The binding site on this NlpC/P60 domain-containing protein from Curtobacterium poses a problem of mixed chemistry. It is built largely of loops, where aromatic rings and leucines lie among backbone polar groups and an arginine, so a binder has to cover greasy surface without stranding hydrogen-bonding partners.

The target sequence is: MAPAPSSPSKAAGAISYARGQLGEAYVLGGAGPTTWDCSGLVMMAYSSQGIATGGHNVVWQYNYFKSIGRLVPLSQRQPGDILFYSSNGTASGAYHDSIVTSYGTMVEAARPGVGVVERAIWLPNQLMPYVARPSGSL

The starting 88-residue minibinder is: DLFRRPLSDEELRRIVRLMQEQFNLRGVASDDRLVRRLRREIRRRGGARIEELTEVFRRVFARAGYARVARRPDVSTLLQMISWVRAD

Here is the predicted structure of the unmutated complex.
């Protein structure tokens, strides 16, 4: 699949889409319209902007953006970037992702019973050292 | 630290319950029976690292009658559930 063009307005659109789902339930395997898992929310937020993410799986999403050269150091993260959490710092241990909404905040489909929330970025020791930038340039 | 220590019996029970709920598998085997089988399989291996636990769960759940469920736990799913149990 061809890489989507980078655009700050598309990053804002993906964030707006994800924020439109605030309060909806987490269900493993969910990709809308009313239930979500972590990678399903990421996938559909960017699909709303015409941007491919590599599929409905955290590891596939990370590897897709790596393959098209869109990984950026975590310290340089911007709104719209995709955060990845990993048990071992590598793609094979990746287990959760979210969309950055500010340097210190994210929107995510968190877990059963919590659902889609916007919150402070947490568990910094579990973050992969790179974010994906699907739509924006630095 | 979330993934560096073994799962306690309580944590295993919570993960078993989550799998039954998320995959709609209730009524096939009791929580206690599944936890005992998981412990037996882990003991046979001389313990299990997190990477090995996915296969342990798959084998135990398959023998308990969950083999036909289209959405089985994979490594990422198990890691997610461990994070849910330990982050709260």
């Amino acid at each position: 699949m061809a890489p989507a063009p980078s655009s700050p307005s598309k990053a804002a659109g993906a964030i707006s889409y994800a924020r439109g789902q605030l309060g909806e339930a987490y269900v493993l395997g969910g990709a809308g319209p009313t239930t979500w898992d972590c990678s399903g929310l990421v996938m559909m937020a960017y699909s709303s902007q015409g941007i491919a993410t590599g599929g409905h799986n955290v590891v596939w999403q990370y590897n897709y953006f790596k393959s098209i050269g869109r990984l950026v150091p975590l310290s340089q993260r911007q709104p719209g970037d995709i955060l990845f959490y990993s048990s071992n710092g590598t793609a094979s241990g990746a287990y959760h992702d979210s969309i950055v909404t500010s340097y210190g905040t994210m929107v995510e489909a968190a877990r059963p019973g919590v659902g889609v929330v916007e919150r402070a970025i947490w568990l910094p020791n579990q973050l992969m050292p790179y974010v994906a930038r699907p739509s924006g340039s630095l | 630290d979330l993934f560096r220590r073994p799962l306690s019996d309580e944590e295993l029970r919570r993960i078993v319950r989550l799998m039954q709920e998320q995959f709609n598998l209730r009524g096939v085997a009791s929580d206690d029976r599944l936890v005992r089988r998981l412990r037996r399989e882990i003991r046979r291996r001389g313990g299990a690292r997190i990477e090995e636990l996915t296969e342990v769960f798959r084998r135990v759940f398959a023998r308990a009658g969950y083999a036909r469920v289209a959405r089985r736990p994979d490594v990422s799913t198990l890691l997610q559930m461990i994070s849910w149990v330990r982050a709260d």

All structures and effects described here are model predictions, untested by experiment.

The binder lays its fifth helix across the target's Tyr26 and Tyr95. Its N-terminal loop reaches the target's Gln126, and its first helix meets the target's Leu28. Throughout, substituted residues are the binder's, and the partners they touch are the target's.

The first candidate, F23N/Q80S, replaces Phe23, which rests on Leu28, and Gln80, which hydrogen-bonds to Tyr26 and lies against Tyr95. Computed against the starting design, it is flat for binding. Asn23 makes no steady contact, while Ser80 finds the Tyr95 backbone, perhaps offsetting the losses. Neither substitution is kept.

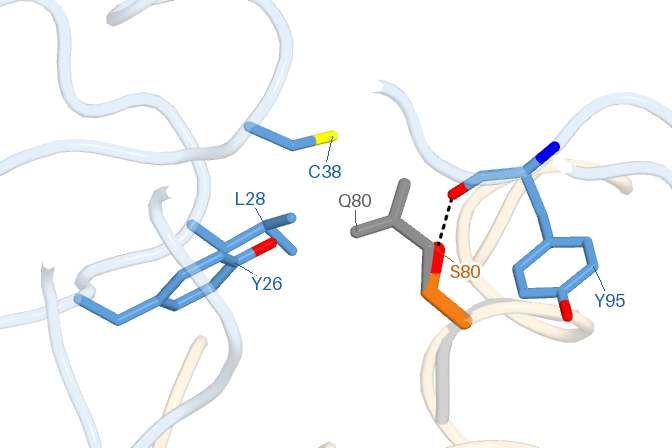
Q80S near the target's Tyr26 and Tyr95, with the old side chain gray, the new one orange and target residues blue. In every panel, a dashed line is a polar contact in that particular model; a bond that most other predictions lack is treated as absent in the text.

In F3K/R71N, Phe3 starts out nestled against Ser87, Tyr95 and Gln126, while Arg71 has no steady partner. If these substitutions are made, binding is likely to be poorer. Neither new residue engages the target, and the salt bridge from the binder's Asp88 to Arg111 disappears. A charged, flexible lysine probably cannot replace a ring here.

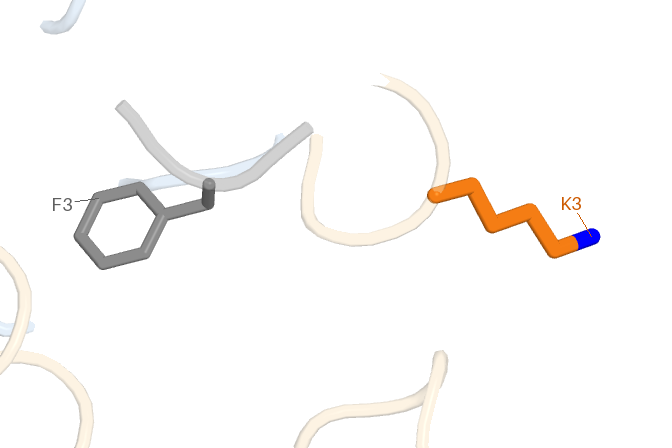
F3K, with the old binder laid onto the new pose and no target residue close enough to draw.

F3V/D74E alters the same phenylalanine along with Asp74, which grazes Asn57. Predicted affinity falls. Glu74 still only grazes, and Val3 seems too short to reach the ring's partners. The binder's Leu2 moves onto Ser87 and Tyr95, evidently without making up the difference.

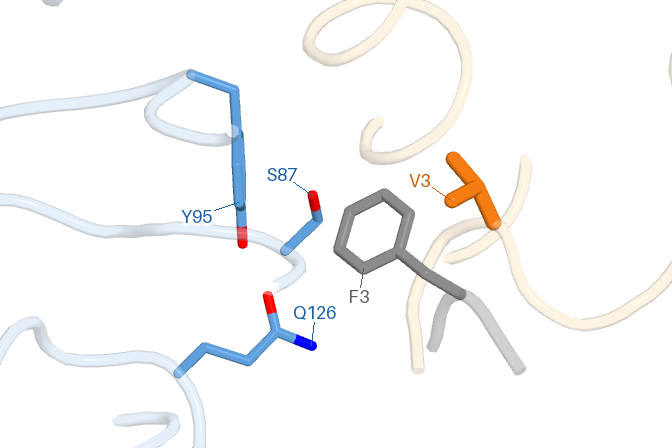
F3V beside the target's Ser87, Tyr95 and Gln126.

F3Y/S83M changes Phe3 and Ser83, both neighbors of Tyr95. The computed result is about level with the best design so far, which stands. Tyr3 retains the phenylalanine's partners, suggesting that the ring is what matters. Met83 extends to Leu123 with no net benefit for the pair.

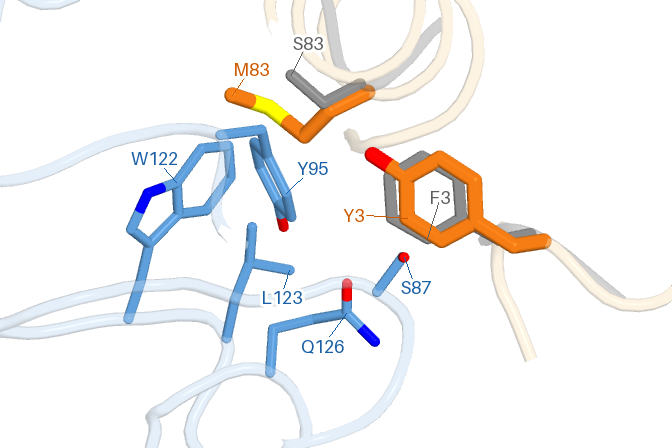
F3Y/S83M among the target's Ser87, Tyr95, Leu123 and Gln126.

R71A/W84Y takes the unengaged Arg71 together with Trp84, which lies against Tyr26, Arg111 and Pro112. Binding is expected to be poorer. Ala71 stays out of contact, while Tyr84 keeps those partners and adds a hydrogen bond to Tyr26. The smaller ring may cover them less well, although losing Arg71 could also matter.

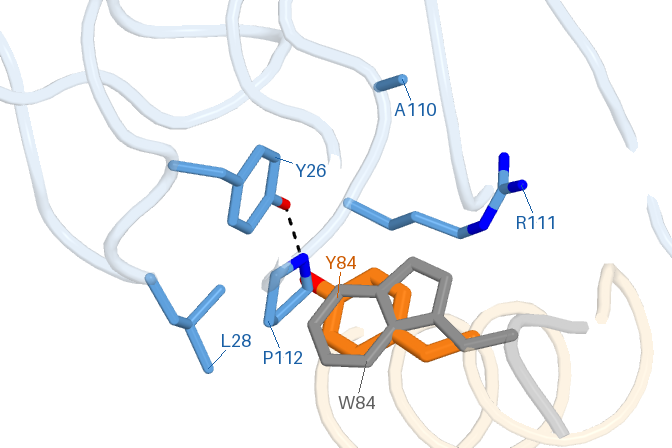
W84Y beside the target's Tyr26, Arg111 and Pro112.

With L2K/L79M, the binder gives up Leu2, on Gln126, and Leu79, seated against Ser87, Gly93 and Tyr95. Modelled affinity drops. Lys2 only brushes the target and Met79 loses Gly93, so looser packing at either position could be responsible.

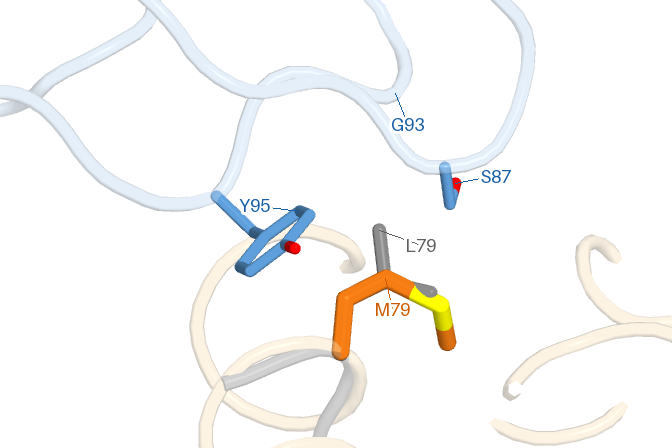
L79M against the target's Ser87, Gly93 and Tyr95.

L18A/Q20K changes two first-helix residues with no steady hold on the target. The computed effect is positive for binding, and this becomes the best design so far. Neither new side chain engages the target, so contacts do not explain the gain.

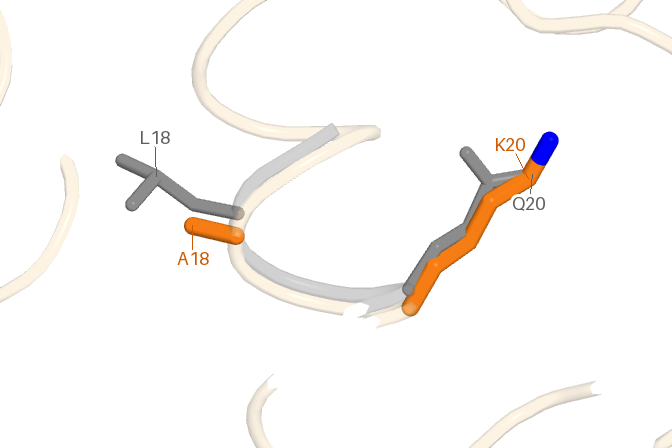
L18A/Q20K, with no target residue near enough to show.

On that background, F3S/L79F replaces the two hydrophobic residues that share Ser87 and Tyr95. Binding is likely to be far poorer, and the model cannot place the binder with confidence. Removing one ring while crowding another in nearby may spoil the fit.

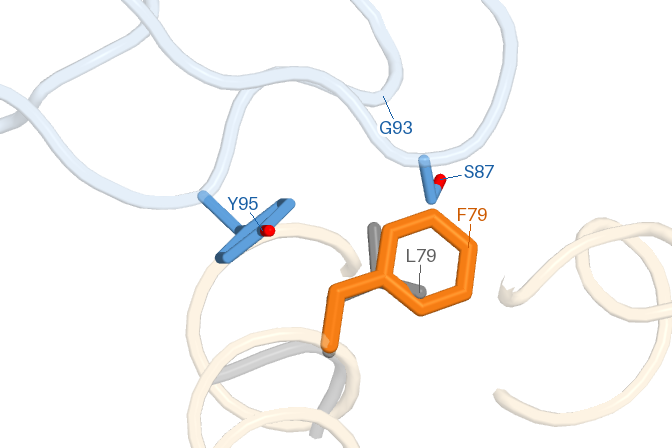
L79F with the target's Ser87, Gly93 and Tyr95.

D74E/S83D modifies Asp74, at the edge of Asn57, and Ser83, against Tyr95. Predicted affinity falls sharply, and no reliable pose emerges. D74E accompanied a milder loss earlier, so I suspect Asp83, which would press a carboxylate against an aromatic ring.

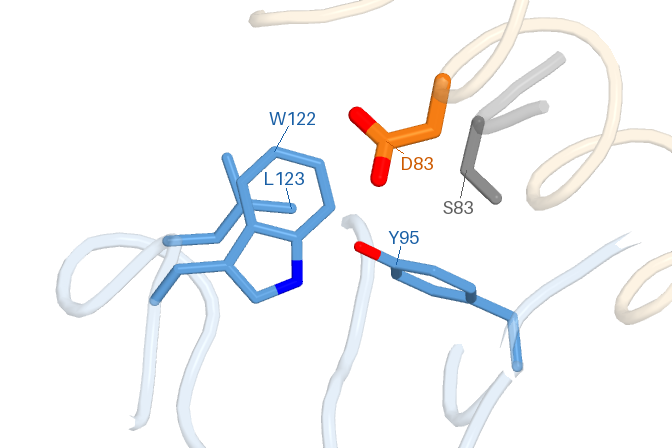
S83D near the target's Tyr95, Trp122 and Leu123.

In Q22Y/T77W, Gln22 lies on Leu28 and hydrogen-bonds to its backbone, while Thr77 just reaches the same leucine. The pair is computed to be negative for binding. Tyr22 loses hold, Trp77 still only brushes Leu28, and the binder's Phe23 comes away from it. The added bulk may disturb how both helices sit.

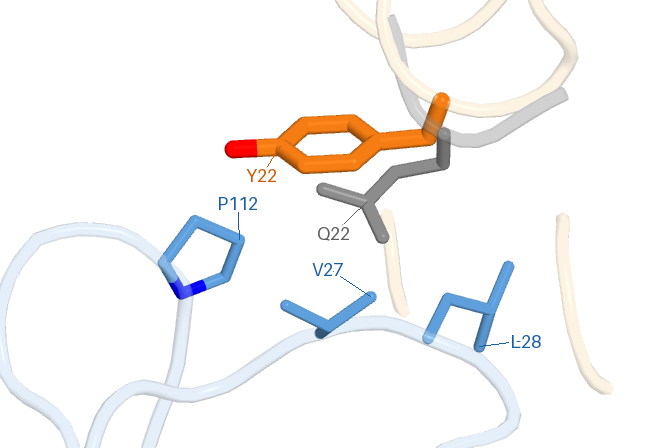
Q22Y near the target's Val27, Leu28 and Pro112.

Q80Y/D88W replaces Gln80, with its hydrogen bond to Tyr26, and Asp88, with its salt bridge to Arg111. If both are made, binding is likely to weaken. Yet Tyr80 hydrogen-bonds to His96 and the Ala110 backbone, and Trp88 spreads over Ala110, Arg111 and Trp122. The broader contact apparently does not repay the loss of the original polar pairings.

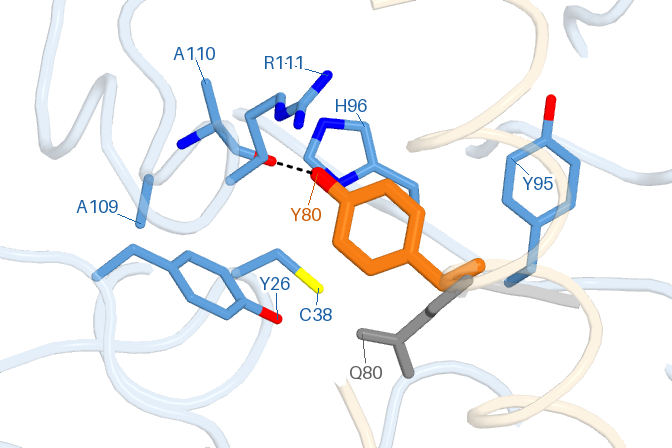
Q80Y among the target's Tyr26, Tyr95, His96 and Ala110.

F3L/W84M exchanges the rings lying on Tyr95 and Tyr26, respectively, for aliphatic chains. Modelled affinity falls steeply, leaving no trustworthy pose. Hydrophobicity alone seems insufficient, though the two substitutions cannot be separated.

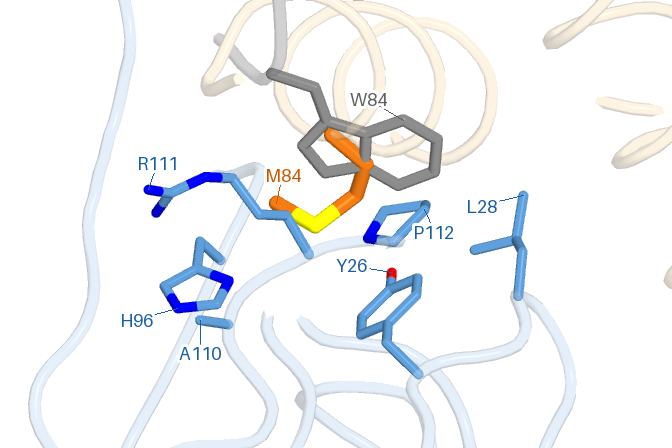
W84M beside the target's Tyr26, Arg111 and Pro112.

F3Y/L79N returns to the two residues sharing Ser87 and Tyr95. Against the best design so far, it computes as unfavorable. Tyr3 again holds its partners, and Asn79 hydrogen-bonds to Ser87 and the Gly93 backbone. Since Tyr3 was tolerated before, the likelier cost is trading leucine's nonpolar surface for an amide.

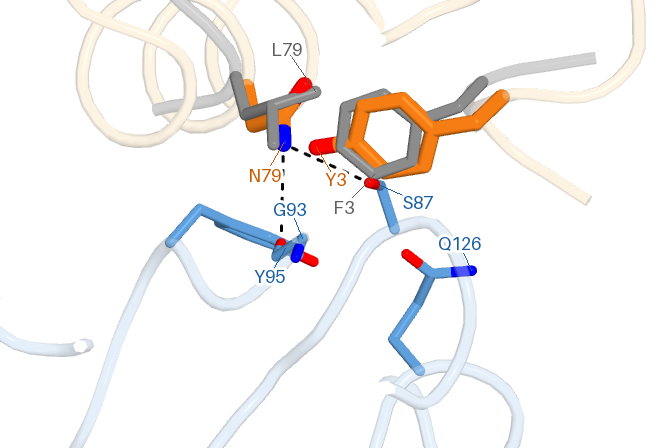
F3Y/L79N with the target's Ser87, Gly93, Tyr95 and Gln126.

F3L/V75K pairs Phe3, on Tyr95 and its neighbors, with Val75, which skims Ser92. Weaker binding is expected. Lys75 gains a hydrogen bond to the Ser92 backbone, but Leu3 finds no steady contact and the salt bridge to Arg111 is lost. This again suggests that position 3 needs a ring.

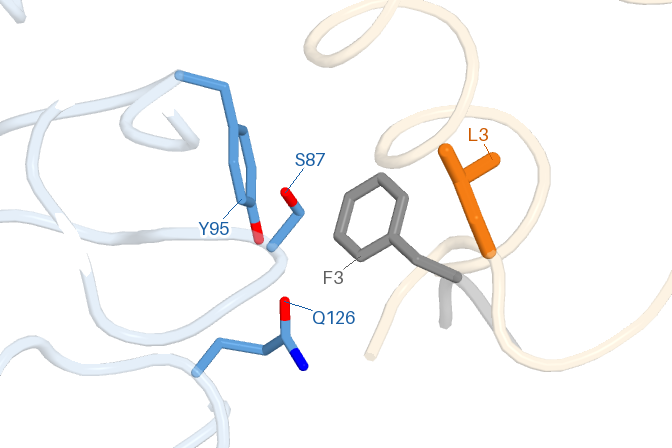
F3L near the target's Ser87, Tyr95 and Gln126.

N24R/R43D modifies a loop residue and a second-helix residue, neither in steady contact with the target. Predicted affinity rises, and both substitutions are carried forward. The new side chains also stay off the target, leaving the improvement unexplained by contacts.

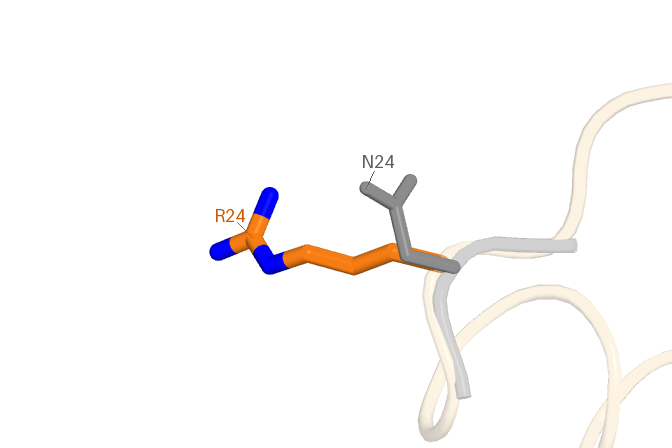
N24R, with no target residue within drawing range.

P73L/A87L replaces Pro73, an unengaged loop residue, and the binder's Ala87, now touching Arg111 and Trp122. The computed effect is favorable, making this the best design so far. Leu73 has no steady partner, and Leu87 rests on Trp122 alone. A larger aliphatic group may cover that indole better, but the loop change could equally contribute.

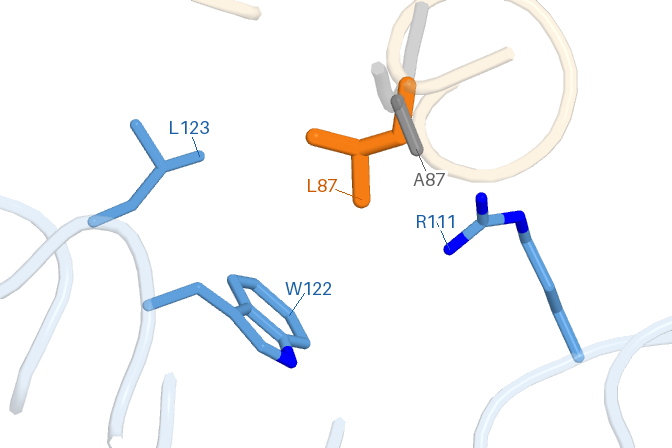
A87L beside the target's Arg111, Trp122 and Leu123.

L79K/L87Q changes the leucines lying against Tyr95 and Trp122. With these substitutions, binding is likely to be much poorer. Lys79 hydrogen-bonds to the target's Ser87 and Gln87 to Arg111, but Gly93 is released and Asp88 loses its salt bridge. Polar groups seem poor substitutes on these aromatic surfaces.

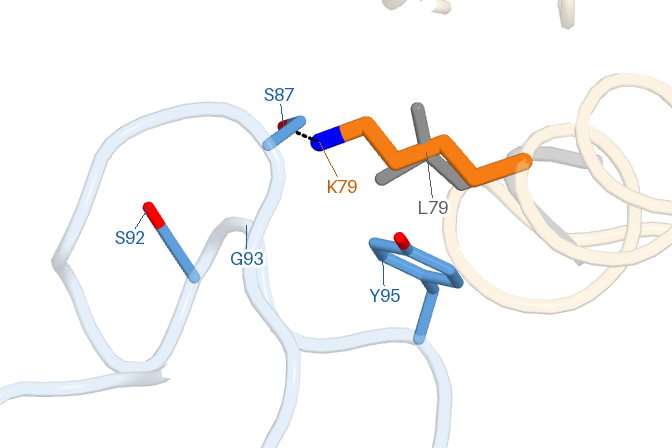
L79K among the target's Ser87, Gly93 and Tyr95.

L79W/D88L alters Leu79, in its seat by Gly93 and Tyr95, and Asp88, the partner of Arg111. Modelled affinity drops a long way. Trp79 keeps the leucine's partners and hydrogen-bonds to Ser87, whereas Leu88 makes no steady contact. The missing charge pair is a plausible cause, as is an oversized indole.

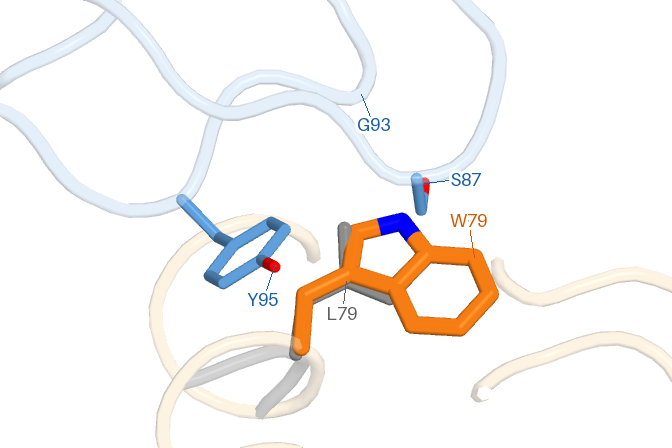
L79W against the target's Ser87, Gly93 and Tyr95.

Q22I/D88N replaces Gln22, bonded to the Leu28 backbone, and the salt-bridging Asp88. The computed effect is negative for binding. Ile22 touches Leu28 but cannot make that hydrogen bond, and the binder's Phe23 slips off. Asn88 still hydrogen-bonds to Arg111, though a neutral amide probably holds it less firmly.

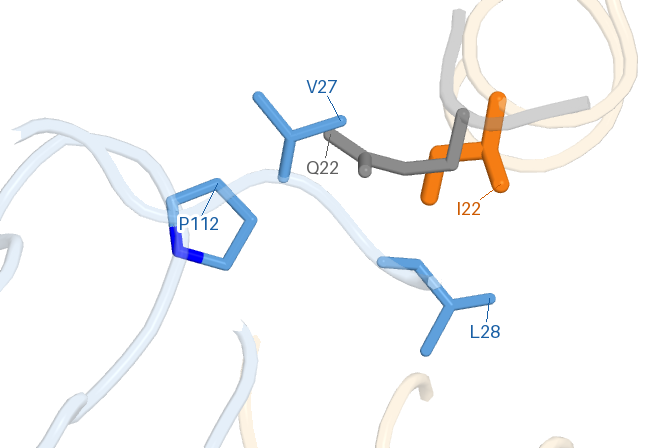
Q22I near the target's Val27, Leu28 and Pro112.

The best design overall carries L18A/Q20K/N24R/R43D/P73L/A87L. It is predicted to bind far better than the start, with a confidently modelled interface, although only Leu87 among the new residues steadily touches the target.

Its sequence is: DLFRRPLSDEELRRIVRAMKEQFRLRGVASDDRLVRRLRREIDRRGGARIEELTEVFRRVFARAGYARVARRLDVSTLLQMISWVRLD

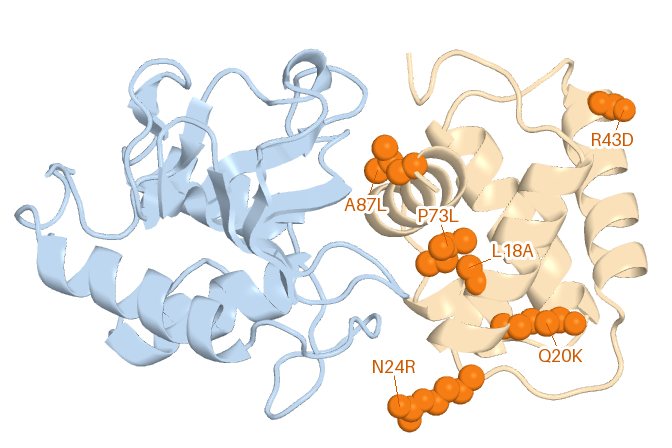
The final complex, with the target pale blue, the binder pale orange and side chains that differ from the start as orange spheres.

For this target, the predictions favor an aromatic ring at binder position 3 and a leucine at 79, both against the target's Ser87 and Tyr95. They favor tryptophan at 84, over Tyr26, Arg111 and Pro112, and are consistent with leucine at 87, on Trp122. The preferred polar partners are Gln22 for the Leu28 backbone and Asp88 for Arg111, with Ser76 bonding to the Ala94 backbone. Binder positions 80 and 83 seem to allow some latitude, accepting serine and methionine respectively.

The predictions argue against a nonaromatic residue at 3, polar or bulkier replacements at 79, an acid at 83 and loss of the charge at 88. Because substitutions came in pairs, these assignments remain inferences. Extra hydrogen bonds repeatedly fail to make up for disturbed packing or a lost salt bridge, so the predictions favor preserving this core while exploring positions outside the interface.